# Reading an antibody interface on GspE

The starting design is an antibody Fv set against general secretion pathway protein GspE from Prochlorothrix hollandica, or possibly one domain of it.

Target: MPLGEILLRRELITSDNLRSALQAQHQTPNKRLGEILIEQGLITLEDLEASIQEQHWRRNGFWFLND

Starting design: VH: QVQLQESGPGLVKPSETLSLTCTVSGGPIDSENFYWGWIRQPPGKGLEWIGSIRYDGITKYNPSLKSRVTISVDTSKNQFSLKMNSMTAADTAVYYCARAISLFAGGGGGLEELIFSYWGQGTLVTVSS VL: QSALTQPPSVSGAPGQRVAISCTGSSANIGAGSYVHWYQQLPRTAPKLLIYGNKNRASGVPDRFSGSQSGTSASLVITGLQPEDEADYFCQSADSSLRAEVFGTGTKVTVL

Folding the sequences together gives this model.
Amino acid sequence: MPLGEILLRRELITSDNLRSALQAQHQTPNKRLGEILIEQGLITLEDLEASIQEQHWRRNGFWFLND
Amino acid sequence: QVQLQESGPGLVKPSETLSLTCTVSGGPIDSENFYWGWIRQPPGKGLEWIGSIRYDGITKYNPSLKSRVTISVDTSKNQFSLKMNSMTAADTAVYYCARAISLFAGGGGGLEELIFSYWGQGTLVTVSS
Amino acid sequence: QSALTQPPSVSGAPGQRVAISCTGSSANIGAGSYVHWYQQLPRTAPKLLIYGNKNRASGVPDRFSGSQSGTSASLVITGLQPEDEADYFCQSADSSLRAEVFGTGTKVTVL
Repeated sequence: MPLGEILLRRELITSDNLRSALQAQHQTPNKRLGEILIEQGLITLEDLEASIQEQHWRRNGFWFLND
Repeated sequence: QVQLQESGPGLVKPSETLSLTCTVSGGPIDSENFYWGWIRQPPGKGLEWIGSIRYDGITKYNPSLKSRVTISVDTSKNQFSLKMNSMTAADTAVYYCARAISLFAGGGGGLEELIFSYWGQGTLVTVSS
Repeated sequence: QSALTQPPSVSGAPGQRVAISCTGSSANIGAGSYVHWYQQLPRTAPKLLIYGNKNRASGVPDRFSGSQSGTSASLVITGLQPEDEADYFCQSADSSLRAEVFGTGTKVTVL
């Protein structure tokens, strides 16, 4: 599951937020999505770290349904 | 919550080897997005980065210490370790383990820009003369 | 001779503003490396305070702010509180040393 989808499922960002951030990333392809979302004030570092941990567990056969 | 706890001897004789272990709980050590670091602080002094490791064994060392430092990871135990050879009185310090994330694509010449977001409580290592 | 130099100490009365400089070089802050700040309360581990020059870590009051300009960074504490008495360290990556580098540290004293 891509990181952006985990952030949506956690209700940390909206679909419009994600679309806008992906557009910004396309214009600055050396920036990571998490960096852009933090610069935009949409998520915290803690939100990002928790979402990365969930992504890891989903890839390794452990995943949680949040919400 | 991810938690880190250092373990190892508090006293080391001069010229001997320090061996410390950091046990990680509440989160995976084998995530490619996390880095595992050792940082030390002599009493009353500042912080010095010793080195960092990923779960797959990729390591970076402070070049001033590299000749006598080995950092390793054991994913089956959710632990990473520090070995430092040829200890002297100047190596007396509180030793911290920490989890870091590389968020920013920096201009640091191939070195990741690490943010040390979680720290162990630290363990004092005294090198007796 | 740290690559990141801070004043050894700063002080202020409760409610005042203090600023802590972190002076780097073209090999670190001046090359675009981000600055992070750590608070270390007496006899405790460092705690992440500010990351990416200006972003506050979770639970950090908005009286703490960070900024970067040129080869230097600054941590500002407004409305100084007694619990802010601690050591503060900046941190960045240095391409010349090929190392993560912490600043020399600043003791904040609340008068």

Numbering is sequential along each chain. Binder residues are marked VH or VL, and unmarked residues belong to the target. CDR-H1 lies along the helical stretch from Glu49 to Arg59. CDR-H3 reaches Arg32, Glu35, Ile38 and Glu49, while VL meets Glu35, Ile38, Leu45 and Glu46.

All structures and binding effects here come from computation, not measurement. Each trial is compared with the template, the best design so far.

## The heavy-chain loops

Does changing VH proline 28 to histidine, asparagine 33 to aspartate and leucine 103 to phenylalanine exceed, retain or fall short of the template's binding?

Prediction: It exceeds it, and all three carry forward. VH His28 trades packing on Gln53 for a hydrogen bond to Trp57. VH Asp33 adds a salt bridge to Arg32, and VH Phe103 covers Glu35 and Ile38, as leucine did. The new polar pairings may help, though the credit is shared.

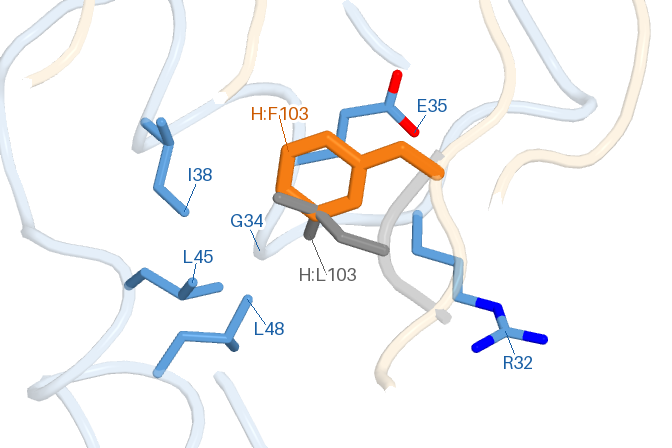
VH leucine 103 (gray) to phenylalanine (orange), with target residues including Glu35 and Ile38 in blue. These views use one predicted model apiece and draw its polar contacts as dashes; only those that persist from model to model count as bonds in the text.

Does binding drop with VH aspartate 33 to phenylalanine, phenylalanine 34 to isoleucine and phenylalanine 103 to methionine?

Prediction: Yes, it drops. The Arg32 salt bridge disappears, and VH Ile34 only grazes Ile52, where the larger ring covered both it and Glu49. VH Met103 leaves Glu35 and Ile38 for Arg32 and Leu48.

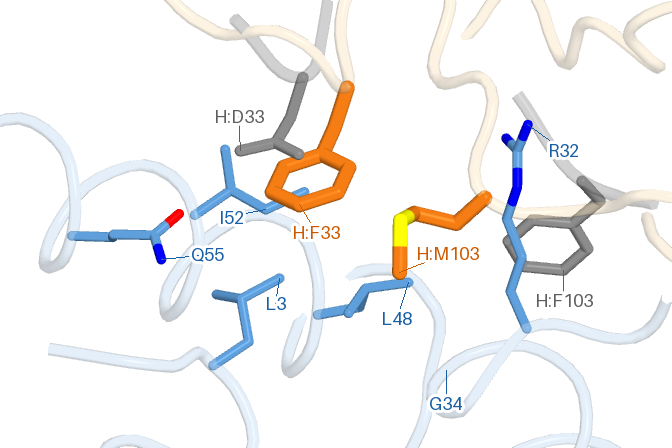
VH phenylalanine 103 to methionine and aspartate 33 to phenylalanine near Arg32, Leu48 and Ile52, with the old binder laid onto the new pose.

What is the likely effect of VH glycine 108 to lysine and glycine 110 to proline?

Prediction: Likely a loss in binding. Neither position makes much contact before or after, yet VH Ser102 and VH Glu112 both lose Arg32. Replacing flexible glycines may reshape CDR-H3.

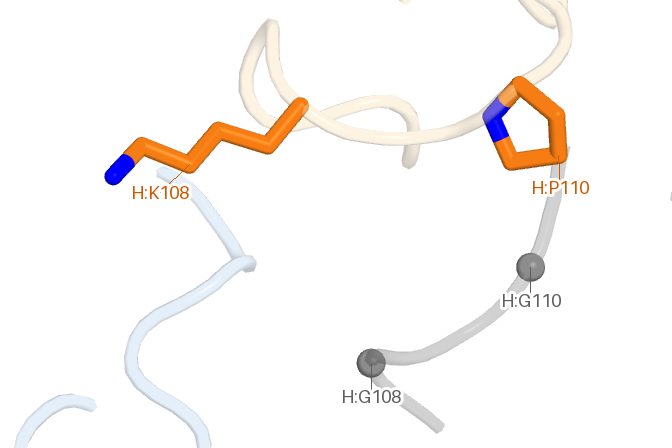
VH glycine 108 to lysine and glycine 110 to proline, with the old binder laid onto the new pose and no target residue close enough to draw.

## His56 and the neighborhood of Ile38

How does complex formation respond to VH aspartate 30 to serine, VL asparagine 55 to arginine and VL alanine 93 to arginine?

Prediction: It is about unaffected, and the template stays. VL Arg55 packs against Ile38 and Glu39 and hydrogen-bonds to their backbone, where asparagine only brushed Ile38. VH Ser30 holds His56 through a backbone hydrogen bond, and VL Arg93 finds no steady partner. Losses elsewhere, including the Arg59 salt bridge, may cancel the gains.

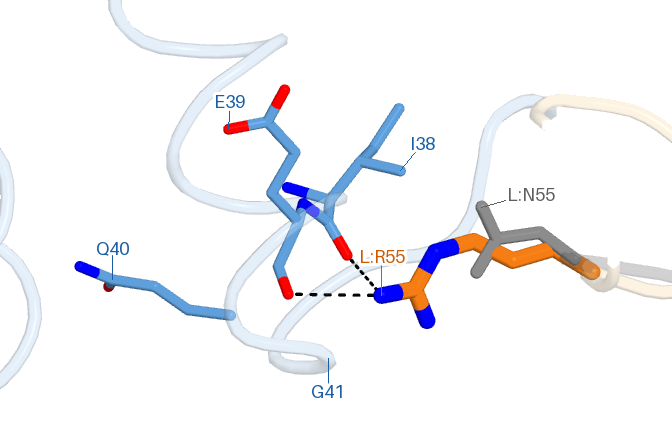
VL asparagine 55 to arginine beside Ile38 and Glu39.

Does VH aspartate 30 to threonine with isoleucine 101 to arginine strengthen or weaken the complex?

Prediction: It weakens it greatly. No reliable pose emerges, so the new contacts are unknown. In the template, VH Asp30 hydrogen-bonds to His56 and VH Ile101 rests on Leu48, a greasy surface that probably suits a charge poorly.

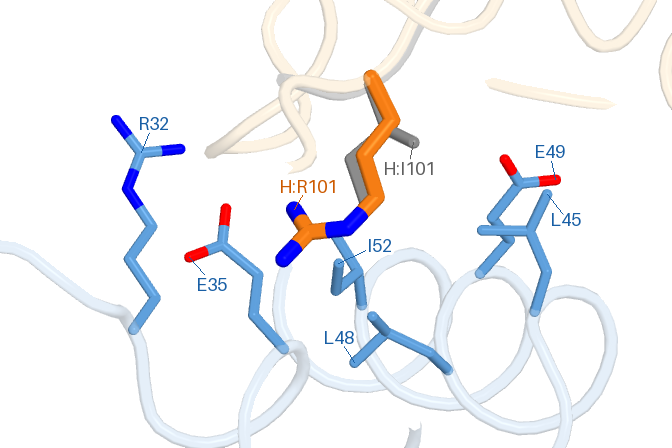
VH isoleucine 101 to arginine, with Leu45, Leu48, Glu49 and Ile52.

## The edges, from Asn30 to Arg59

With VH phenylalanine 104 to serine and VL tyrosine 34 to arginine, does the binder hold on more tightly?

Prediction: Seemingly yes, and both join the template. VH Ser104 keeps the backbone hydrogen bond to Glu35 and adds another through its hydroxyl. VL Arg34 replaces tyrosine's hydrogen bonds to Glu35 and Glu39 with salt bridges, which plausibly outweigh its closeness to positive Lys31.

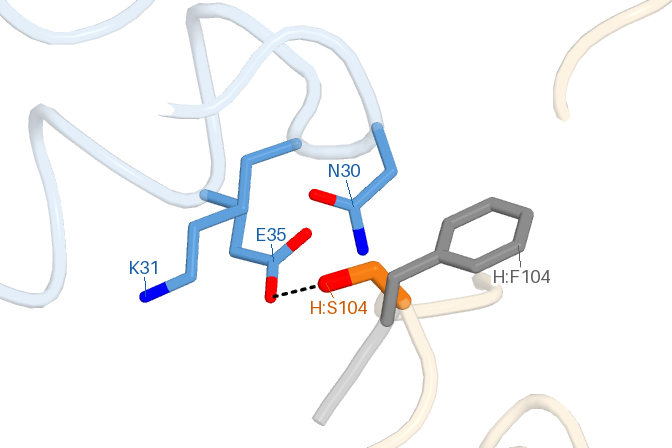
VH phenylalanine 104 to serine beside Asn30, Lys31 and Glu35.

Can a variant with VH histidine 28 to proline, glutamate 32 to lysine and serine 104 to phenylalanine match the template's binding?

Prediction: It falls short. The two reversions give up hydrogen bonds to Trp57 and Glu35. VH Lys32 puts a positive charge beside Arg59, where glutamate formed a salt bridge.

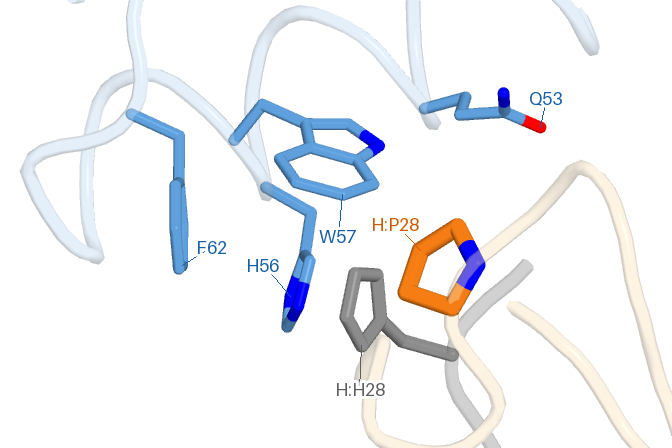
VH histidine 28 to proline near Gln53, His56 and Trp57.

Does binding go down after VH isoleucine 101 to leucine and serine 104 to aspartate?

Prediction: Yes, sharply. VH Leu101 keeps Leu48 but loses Leu45. VH Asp104 lacks serine's hydrogen bonds and hardly reaches Glu35, perhaps because the two acids repel.

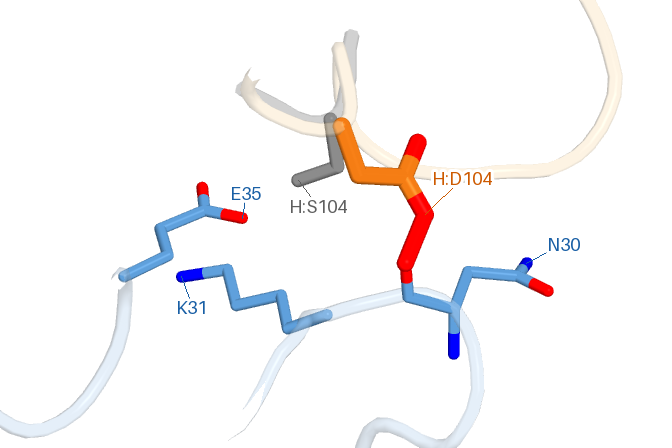
VH serine 104 to aspartate near Asn30, Lys31 and Glu35.

What should we expect from VH glycine 27 to serine, VH alanine 105 to proline and VL asparagine 55 to histidine?

Prediction: Likely a gain in binding, and all three are kept. VL His55 turns a glancing contact with Ile38 into packing. VH Ser27 still only skims Gln53, and VH Pro105 loses a faint touch on Asn30. Their role is unclear, although VH Phe34 and VH Arg99 now both engage Gln53.

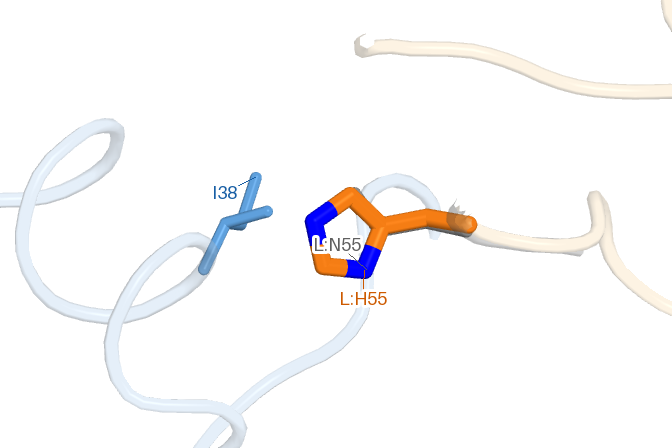
VL asparagine 55 to histidine beside Ile38.

## The central helix and its flanks

Is complex formation favored by VH glutamate 32 to tyrosine, isoleucine 101 to phenylalanine and phenylalanine 103 to asparagine?

Prediction: It is strongly disfavored. VH Tyr32 gives up the Arg59 salt bridge, and the small, polar VH Asn103 loses Ile38. VH Phe101 touches Leu45, Leu48 and Ile52, as isoleucine does, so the contacts reveal no cost there.

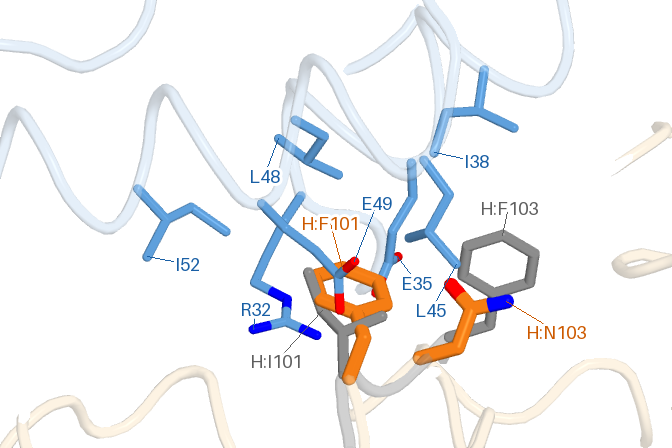
VH isoleucine 101 to phenylalanine and phenylalanine 103 to asparagine, with Glu35, Ile38, Leu45, Leu48 and Ile52.

Is the complex stronger or weaker with VH aspartate 33 to serine, VH serine 117 to asparagine and VL arginine 34 to isoleucine?

Prediction: Much weaker. VH Ser33 still meets Ile52, and VH Asn117 still hydrogen-bonds to Glu49. VL Ile34 loses both salt bridges to Glu35 and Glu39, the likeliest cost, though hydrogen bonds to Gln53 also vanish.

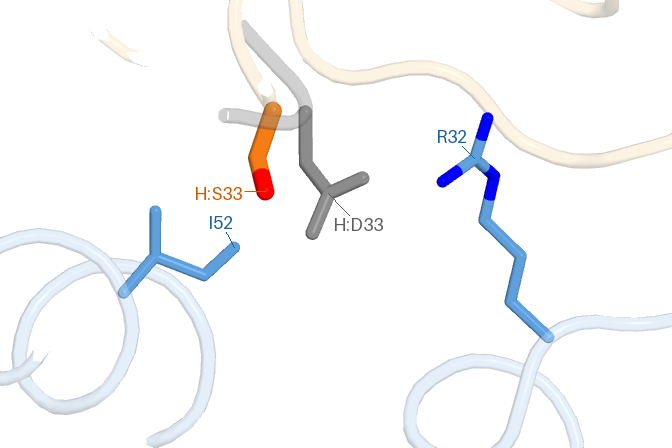
VH aspartate 33 to serine near Arg32 and Ile52.

Do VH serine 27 to glycine, isoleucine 101 to leucine and serine 104 to arginine tighten the grip?

Prediction: Seemingly not; it loosens considerably. VH Gly27 skims Gln53 as serine did, but VH Leu101 loses Ile52. VH Arg104 gives up the Glu35 hydrogen bonds and sits near the like charge of Arg32.

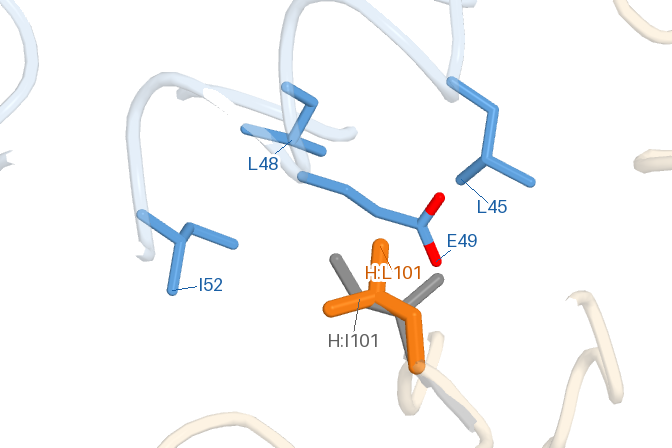
VH isoleucine 101 to leucine among Leu45, Leu48, Glu49 and Ile52.

Is the template's binding retained with VH aspartate 30 to glutamate, arginine 99 to histidine and isoleucine 115 to valine?

Prediction: It falls far short. VH His99 merely rests on Glu49, without arginine's salt bridge or its hydrogen bond to Gln53. VH Glu30 touches His56 but loses the hydrogen bond, while VH position 115 remains marginal to Leu45.

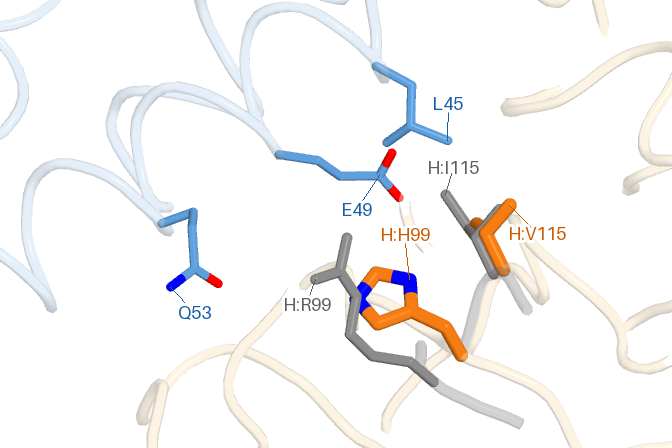
VH arginine 99 to histidine and isoleucine 115 to valine, with Leu45, Glu49 and Gln53.

Does binding decline with VH isoleucine 101 to lysine, VH phenylalanine 103 to leucine and VL tyrosine 51 to tryptophan?

Prediction: Yes, steeply, with no trustworthy pose to inspect. The original side chains together cover Ile38, Leu45, Leu48 and Ile52, and framework residue VL Tyr51 hydrogen-bonds to the Leu45 backbone. Added charge or bulk could disrupt that fit.

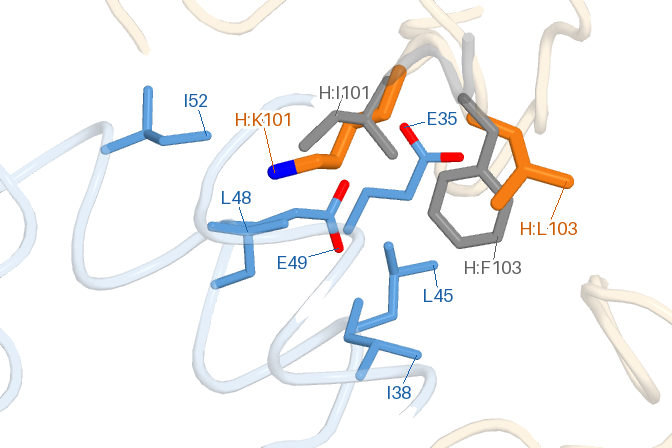
VH isoleucine 101 to lysine and phenylalanine 103 to leucine near Ile38, Leu45 and Leu48, with the variant laid onto the earlier pose.

What is the likely result of VH aspartate 30 to leucine, arginine 99 to glycine and isoleucine 101 to valine?

Prediction: Likely a large loss in binding. VH Gly99 has no side chain to reach Glu49 or Gln53, and the shorter VH Val101 loses Leu48 and Ile52. VH Leu30 holds His56 only through a backbone hydrogen bond. New contacts between VH Tyr118 and Glu49 apparently cannot compensate.

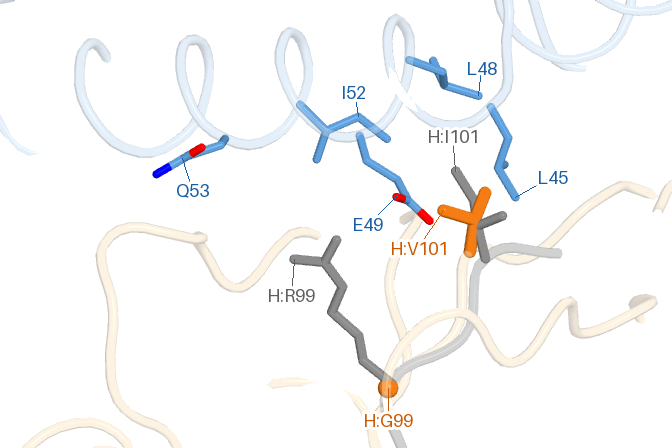
VH isoleucine 101 to valine and arginine 99 to glycine, with Leu48, Glu49, Ile52 and Gln53.

## The whole interface

The best design carries VH Ser27, His28, Asp33, Phe103, Ser104 and Pro105, plus VL Arg34 and His55. It is predicted to bind far better than the start, with moderate confidence in the modelled interface.

Final design: VH: QVQLQESGPGLVKPSETLSLTCTVSGSHIDSEDFYWGWIRQPPGKGLEWIGSIRYDGITKYNPSLKSRVTISVDTSKNQFSLKMNSMTAADTAVYYCARAISFSPGGGGGLEELIFSYWGQGTLVTVSS VL: QSALTQPPSVSGAPGQRVAISCTGSSANIGAGSRVHWYQQLPRTAPKLLIYGNKHRASGVPDRFSGSQSGTSASLVITGLQPEDEADYFCQSADSSLRAEVFGTGTKVTVL

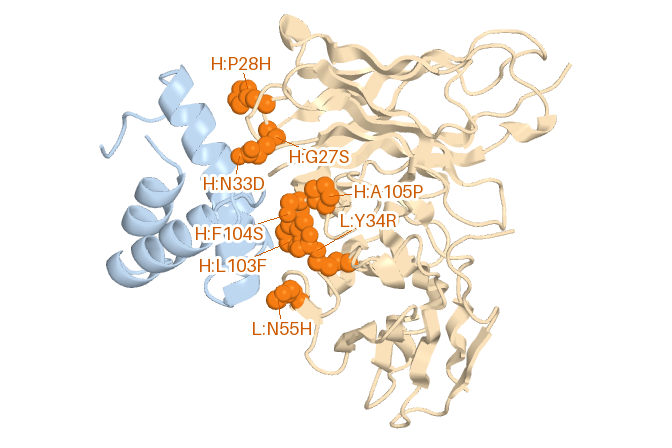
The final complex, with the target pale blue, the binder pale orange and side chains that differ from the start as orange spheres.

Because substitutions come in groups, the lessons for single positions are inferences. The predictions favor a hydrophobic center: VH Ile101 on Leu45, Leu48 and Ile52, aromatic VH Phe34 on Ile52, and VH Phe103, VL Tyr51 and VL His55 around Ile38. Every variant replacing VH Ile101 fares far worse, even with leucine or valine.

Around that center, they favor matched charges: VH Arg99 for Glu49, VL Arg34 for Glu35 and Glu39, and VH Glu32 for Arg59. Hydrogen bonds complete the rim, from small, neutral VH Ser104 to Glu35, VH His28 to Trp57 and VH Asp30 to His56. The predictions argue against charge at VH 101 or 104, a positive residue facing Arg59, removing either paired arginine, and replacing the glycines at VH 108 and 110 together.